User: The target is a sigma-70 family RNA polymerase sigma factor from Cytobacillus firmus, possibly just one domain: MFKSKEQKFKEIIHLYSNDITRISYSYLKDKELAKDVTQNTFLKAYENFNTIQKKDSIKYWLIRTAVNECKDYLKSSYKKRTTITDEEPLISVELNIDEKFIKQLERTKIRNMLFSIDEKYREILILYYYQDLSLKEISSLLNINENTARTRISRARKVFKEIFDKSGGI

The starting design is a 64-residue minibinder: MSEEQKEAARFILLVLFAHGGYDEKKLQKLLDKFGFSEEEKEEVRKEVLERYKRKKKDFPEFNQ

Predicted starting complex, target first:
């Protein structure tokens, strides 16, 4: 059976769109900005579809792209930088973003616990336990060595456990 | 239950148990609090156990 590039890409969006939105939301704490990053990430993936590694690396490529866009946004916002093109939303927002999923992200108790944790701990827990990235993948993505990643994961787990216990859990 | 609630449950269970002391009874007690069907609980538990076994190798000092 023959599948078009568009059909293959729709499958990729279905598989990973919620993951990319969750990661973006964890950095930006704003659902509209998370939707923008998600759209840009998949647009870049579509434009680079033929050059992206085999399917077993597409998840990592998407995550790295989204994280880098989030970090760039946070740097720009901190320094009050603005460009005209950054203010235009992508045309295909409604095609790629699950609005029910975004609303659910805002309402979960896990969101509240994660947002009370410092960003460096929050991001590594999400990458390691939500996204199931390896230590090597996390090390490469964050530009830290594996020992640093391991130590930060251990510290982040302890911080999360303390908050989980104080909140009364589930 | 939504897929996001299952992902959140898996995340919480992994973070709490991945550093040592996997305990089937304690895990089951926490899992019961999420309000999943029995089929959903087995789905979540199975994935948590599989990921736990892989991830404990990254932390030999915790001896999982």

Where do they meet?

Expert: The binder's first helix lies along a largely hydrophobic target surface that includes Ile110, Leu125, Tyr129, Phe160 and Phe164. Its third helix and tail meet target Tyr128, Asp132 and Arg150. All structures and binding outcomes here are computed, not measured. Mutations are always in the binder, and each variant is compared with the parent, the best design so far.

User: Ala8 touches target Ile110, and Phe59 rests on target Tyr128, Arg150 and Ile153. Predict how Ala8Val with Phe59Glu shifts affinity.

Expert: Downward; affinity likely drops. Val8 keeps the Ile110 contact. Glu59 hydrogen-bonds to Tyr128 and pairs with target Arg157 but leaves Arg150 and Ile153, so the polar gains may not repay the lost ring packing.

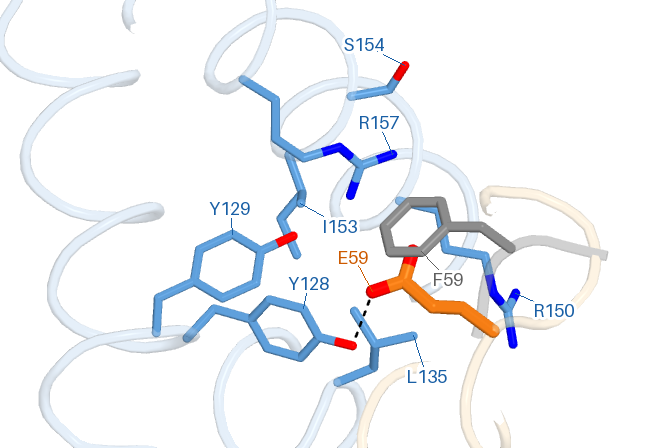
Phe59Glu near target Tyr128, Arg150 and Arg157, with the old side chain gray, the new one orange and target residues blue. These views use one predicted model apiece and draw its polar contacts as dashes; a bond that most other predictions lack is treated as absent in the text.

User: His19 touches target Arg157. Lys55 lies against target Tyr128 and Tyr129, hydrogen-bonds to the Tyr128 backbone and forms a salt bridge with Asp132. Which direction does binding move with His19Tyr and Lys55Met?

Expert: Sharply downward, in the prediction. No reliable bound arrangement emerges, so there are no new contacts to read. Methionine cannot form the salt bridge, but either mutation could be responsible.

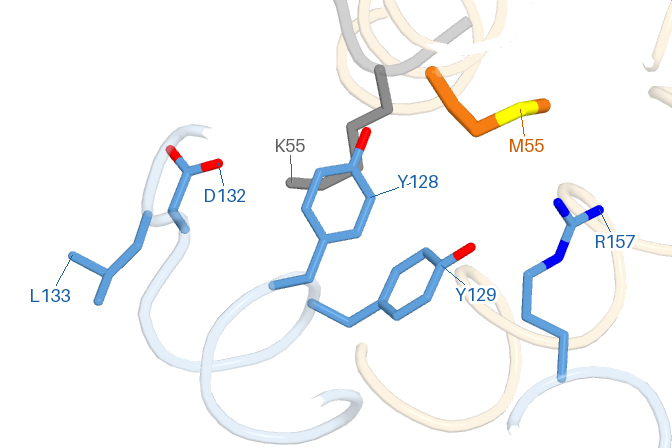
Lys55Met beside target Tyr128, Tyr129 and Asp132.

User: Gly20 only grazes target Arg157. What happens if we go with Gly20Phe and Lys55Arg?

Expert: Predicted binding gets much weaker, again with no trustworthy placement. Arginine keeps the charge, so its shape may fit poorly, or the loop may need its flexible glycine.

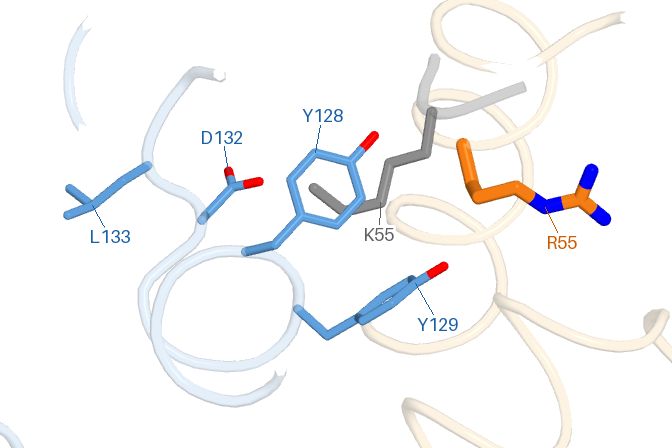
Lys55Arg beside target Tyr128, Tyr129 and Asp132.

User: Ala18 touches target Tyr129 and Arg157, and its backbone hydrogen-bonds to the latter. Predict the shift for Ala18Leu with Phe59Leu, which replaces the ring on Tyr128.

Expert: Affinity likely drops. Leu18 makes no lasting contact, and Leu59 keeps only Arg150. Despite a new salt bridge from binder Glu61 to target Arg157, the lost packing probably dominates.

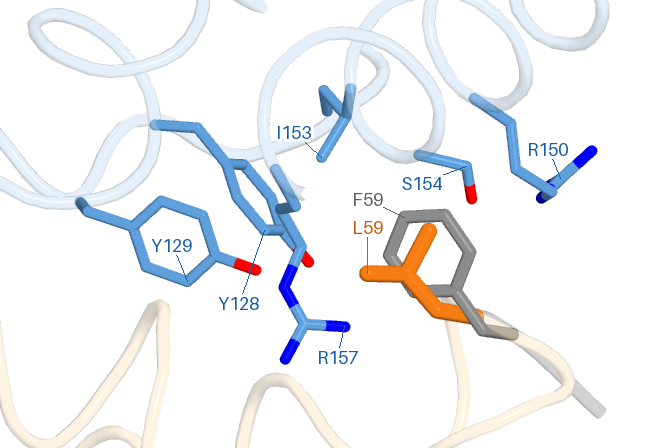
Phe59Leu near target Tyr128, Arg150 and Ile153.

User: Leu16 sits against target Lys161 and Phe164. Which way does binding move with Leu16Gln plus Lys55Ala, at the Asp132 salt bridge?

Expert: Downward, by prediction. Gln16 keeps both neighbors and adds a backbone hydrogen bond to target Arg157, while Ala55 loses contact. Binder Arg51 picks up Asp132 and the Tyr128 backbone, apparently without making up for the lysine.

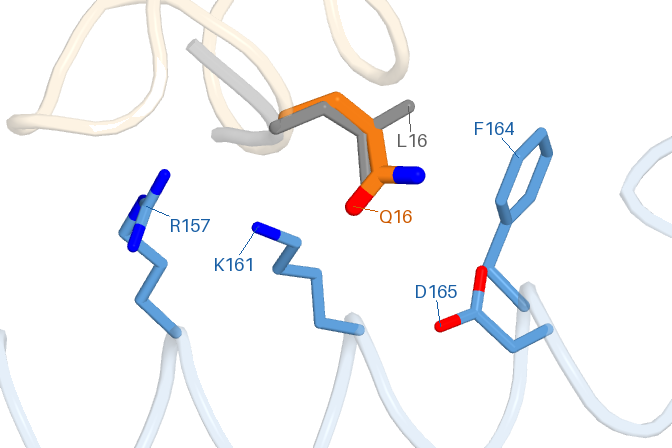
Leu16Gln near target Arg157, Lys161 and Phe164.

User: What happens with Ala8Ile and Ala18Ile, at the alanines touching target Ile110 and Tyr129, respectively?

Expert: Nothing really; predicted binding is roughly unchanged, so the parent stays. Ile8 still touches Ile110, and Ile18 keeps Tyr129 but loses Arg157. The extra bulk seems tolerated without being useful.

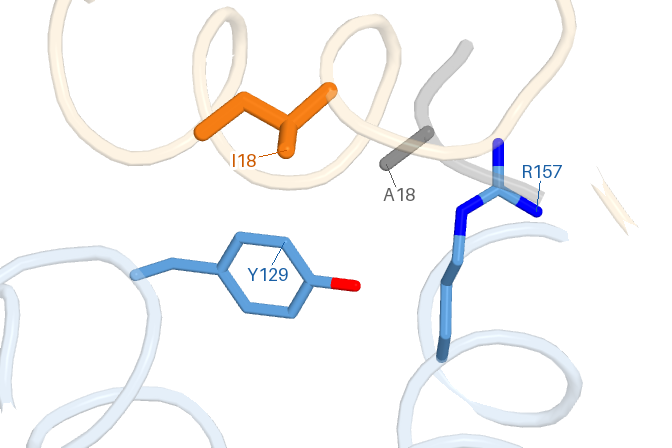
Ala18Ile beside target Tyr129 and Arg157.

User: Asp58 hydrogen-bonds to target Tyr128 and Arg150 and touches Leu135. Predict the shift for Asp58Glu with Phe59Tyr, at the neighboring ring.

Expert: Downward; affinity likely falls. Glu58 loses both hydrogen bonds, and Tyr59 moves to Leu135, leaving Tyr128 and Arg150 to binder Phe62. Even conservative mutations can apparently rearrange this tail.

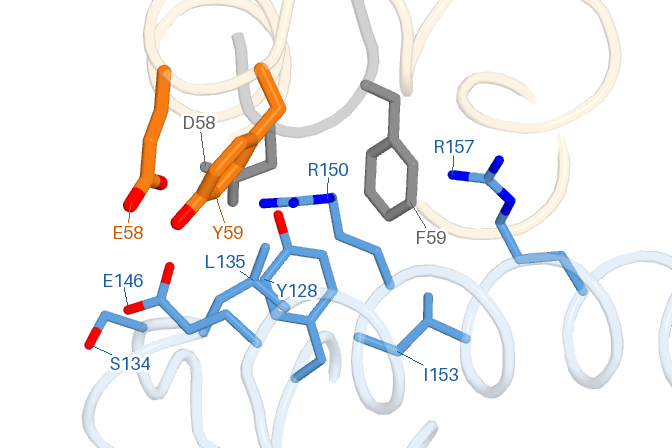
Phe59Tyr and Asp58Glu near target Tyr128, Leu135 and Arg150.

User: Glu4 pairs with target Arg22 and touches Phe101, while Glu7 touches Tyr130. Which direction does binding move with Glu4Lys and Glu7Lys?

Expert: It stays about flat in the prediction, and neither is kept. Lys4 shifts to target Asn18, while Lys7 keeps Tyr130 and pairs with target Asp19. One salt bridge may simply replace another.

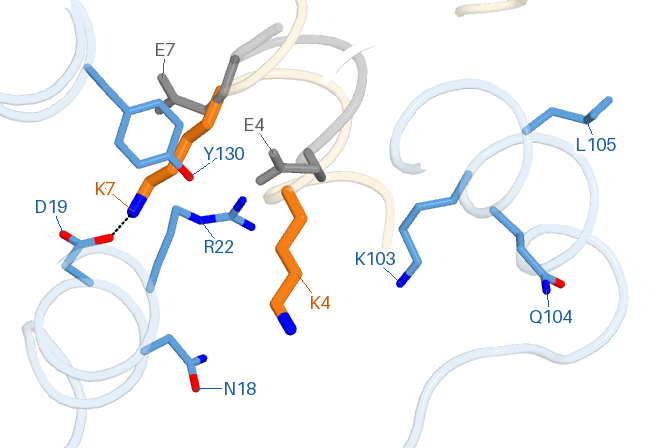
Glu4Lys and Glu7Lys near target Asn18, Asp19, Arg22 and Tyr130.

User: What happens if Ala18Gly and Lys55Met replace the residues contacting target Arg157 and Asp132, respectively?

Expert: Binding is expected to weaken. Gly18 hardly reaches Arg157. Met55 still lies against Tyr128 and Tyr129 but makes neither of the lysine's polar bonds, suggesting that packing alone is insufficient, though the glycine may share the cost.

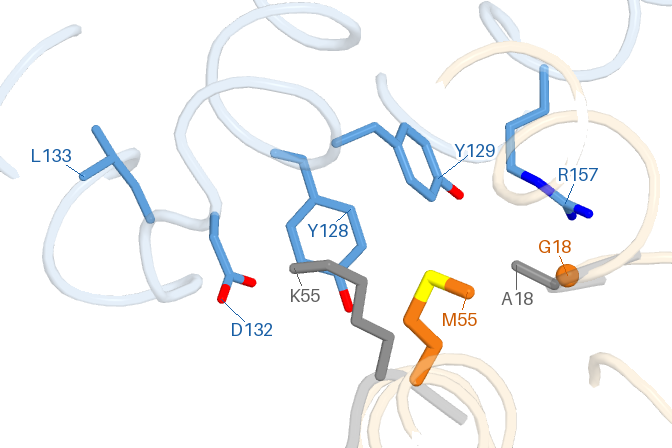
Lys55Met and Ala18Gly near target Tyr128, Tyr129, Asp132 and Arg157.

User: Val15 nestles among target Leu125, Tyr129, Arg157 and Phe160, while Leu30 just brushes Ile170. Predict the shift for Val15Ile with Leu30Met.

Expert: Upward; affinity likely rises, and this becomes the parent. Ile15 packs against Leu125, Tyr129 and Phe160, with a backbone hydrogen bond to Arg157. Met30 reaches target Phe164 and Ile170. Either or both may fill the hydrophobic surface better.

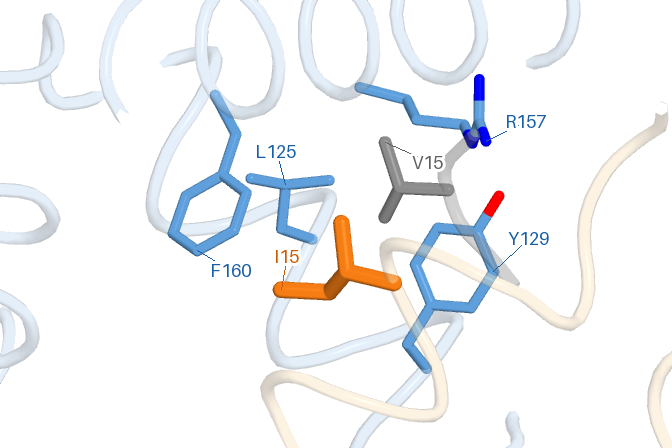
Val15Ile among target Leu125, Tyr129, Arg157 and Phe160.

User: In this parent, neither Ala8 nor Phe62 holds a steady contact. Which direction does binding move with Ala8Gln and Phe62Glu?

Expert: Upward, by prediction, and both carry forward. Gln8 lies against target Thr108 and Ile110, and Glu62 hydrogen-bonds to target Ser154. Long polar side chains plausibly suit these edges because they can reach the target while staying partly in water.

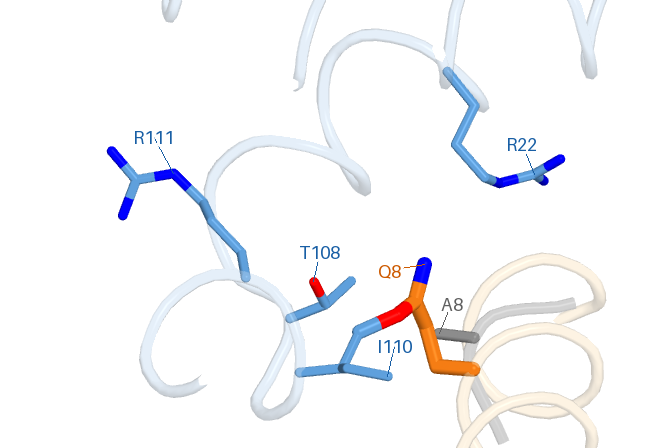
Ala8Gln near target Thr108, Ile110 and Arg111.

User: Leu16 still touches target Lys161 and Phe164, and Phe59 touches Tyr128, Arg150 and Ile153. What happens with Leu16Tyr and Phe59Tyr?

Expert: Predicted binding hardly changes, so the parent stays. Tyr16 adds a hydrogen bond to target Asp165. Tyr59 keeps Tyr128 and bonds to the Arg150 backbone but leaves Ile153. Losing the contacts of binder Met30 with Phe164 and Glu62 with Ser154 may cancel the gains.

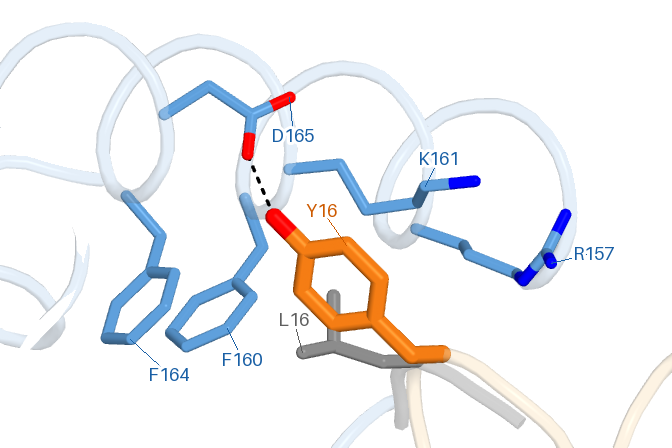
Leu16Tyr near target Lys161, Phe164 and Asp165.

User: Phe11 is surrounded by target Ile110, Leu114, Leu125, Ile126, Tyr129 and Tyr130. Predict the shift for Phe11Gln with Leu16Val, beside Lys161 and Phe164.

Expert: Steeply downward; affinity likely drops a lot. Gln11 keeps the tyrosines and bonds to the Tyr129 backbone, but loses the leucines and isoleucines. Val16 retains its packing partners, though not the backbone bond to Arg157, so the vacated hydrophobic pocket is the likelier cause.

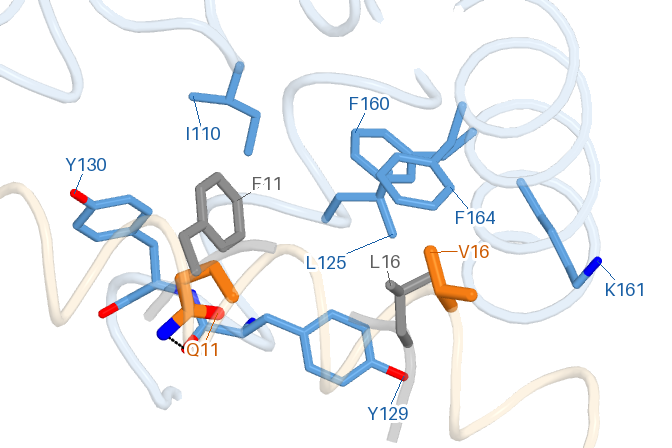
Phe11Gln and Leu16Val near target Leu125, Tyr129, Tyr130 and Phe164.

User: Ala9 makes no steady contact, and Ile12 touches target Ile110, Phe160 and Phe164. Which direction does binding move with Ala9Lys and Ile12Ala?

Expert: Upward in the prediction, giving a new parent. Lys9 only skims the target, and Ala12 keeps Ile110 and Phe160. Binder Glu4 and Gln8 now reach target Arg111. Perhaps the smaller residue lets the helix settle differently, but the contacts give no firm explanation.

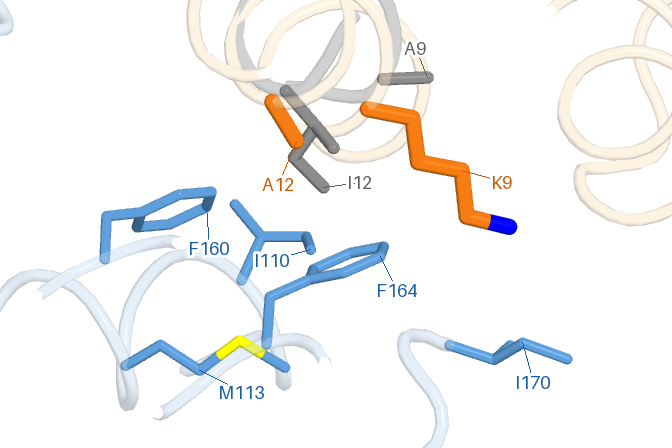
Ile12Ala and Ala9Lys near target Ile110, Phe160, Phe164 and Ile170.

User: Arg51 and Lys55 now both pair with target Asp132, and bond to the backbones of Tyr129 and Tyr128, respectively. What happens with Arg51Gln and Lys55Leu?

Expert: Predicted binding gets far weaker. Gln51 hydrogen-bonds to Asp132 and Leu55 packs against the tyrosines, but both salt bridges and both backbone bonds disappear. This acidic spot probably needs their positive charge.

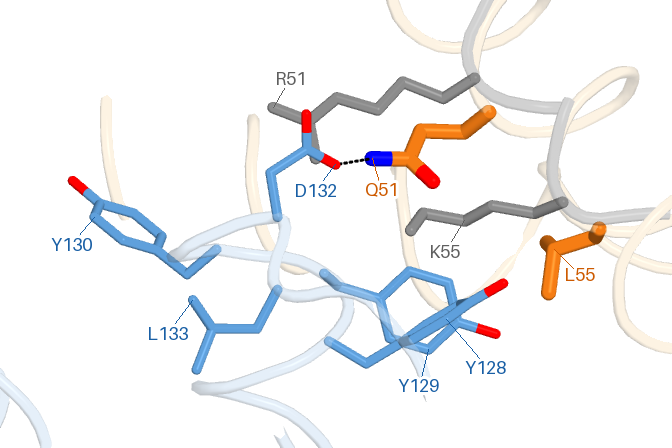
Lys55Leu and Arg51Gln near target Tyr128, Tyr129 and Asp132.

User: Glu3 scarcely touches target Gln104, and Leu14 scarcely touches Tyr129. Predict the shift for Glu3Arg with Leu14Phe.

Expert: Neither direction; affinity is likely about unchanged, and the parent stays. Arg3 remains peripheral. Phe14 packs against Tyr129, but binder Arg51 loses its salt bridge to Asp132, possibly offsetting that gain.

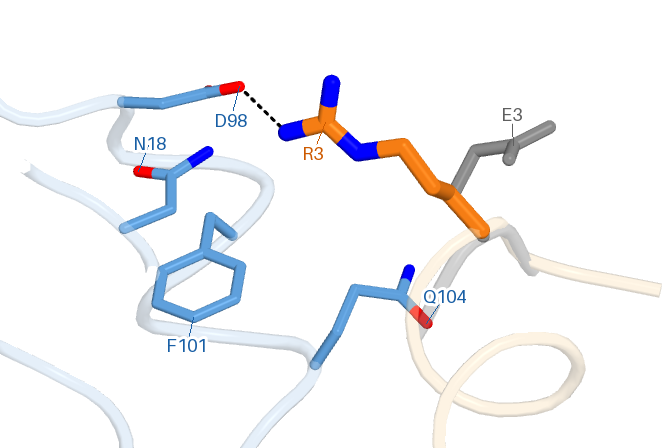
Glu3Arg near target Asn18, Asp98, Phe101 and Gln104.

User: Which design comes out best overall?

Expert: The one carrying Ala8Gln, Ala9Lys, Ile12Ala, Val15Ile, Leu30Met and Phe62Glu. It is predicted to bind far better than the start, with a confidently modelled interface: MSEEQKEQKRFALLILFAHGGYDEKKLQKMLDKFGFSEEEKEEVRKEVLERYKRKKKDFPEENQ

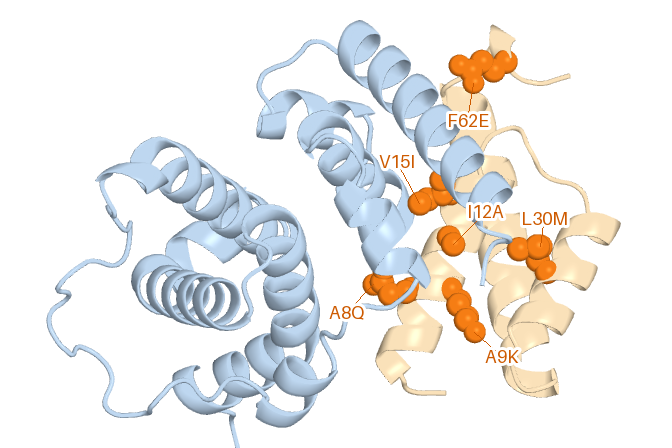
The final complex, with the target pale blue, the binder pale orange and side chains that differ from the start as orange spheres.

User: What does this target want from a binder?

Expert: The predictions favor a hydrophobic center: binder Phe11 in the pocket around target Leu114, Leu125 and Ile126, Ile15 against Tyr129 and Phe160, and Leu16 and Met30 against Phe164. A small residue works at binder position 12, and polar ones at the edge positions 8 and 62.

They also favor positive binder residues, Arg51 and Lys55, facing target Asp132 and the nearby backbone, with binder Asp58 and an aromatic ring at 59 against target Tyr128 and Arg150.

Avoid a polar residue at 11, a nonaromatic one at 59 and any replacement of Lys55, since every such variant is predicted to bind worse. Because mutations come in pairs, these preferences for individual positions remain inferences.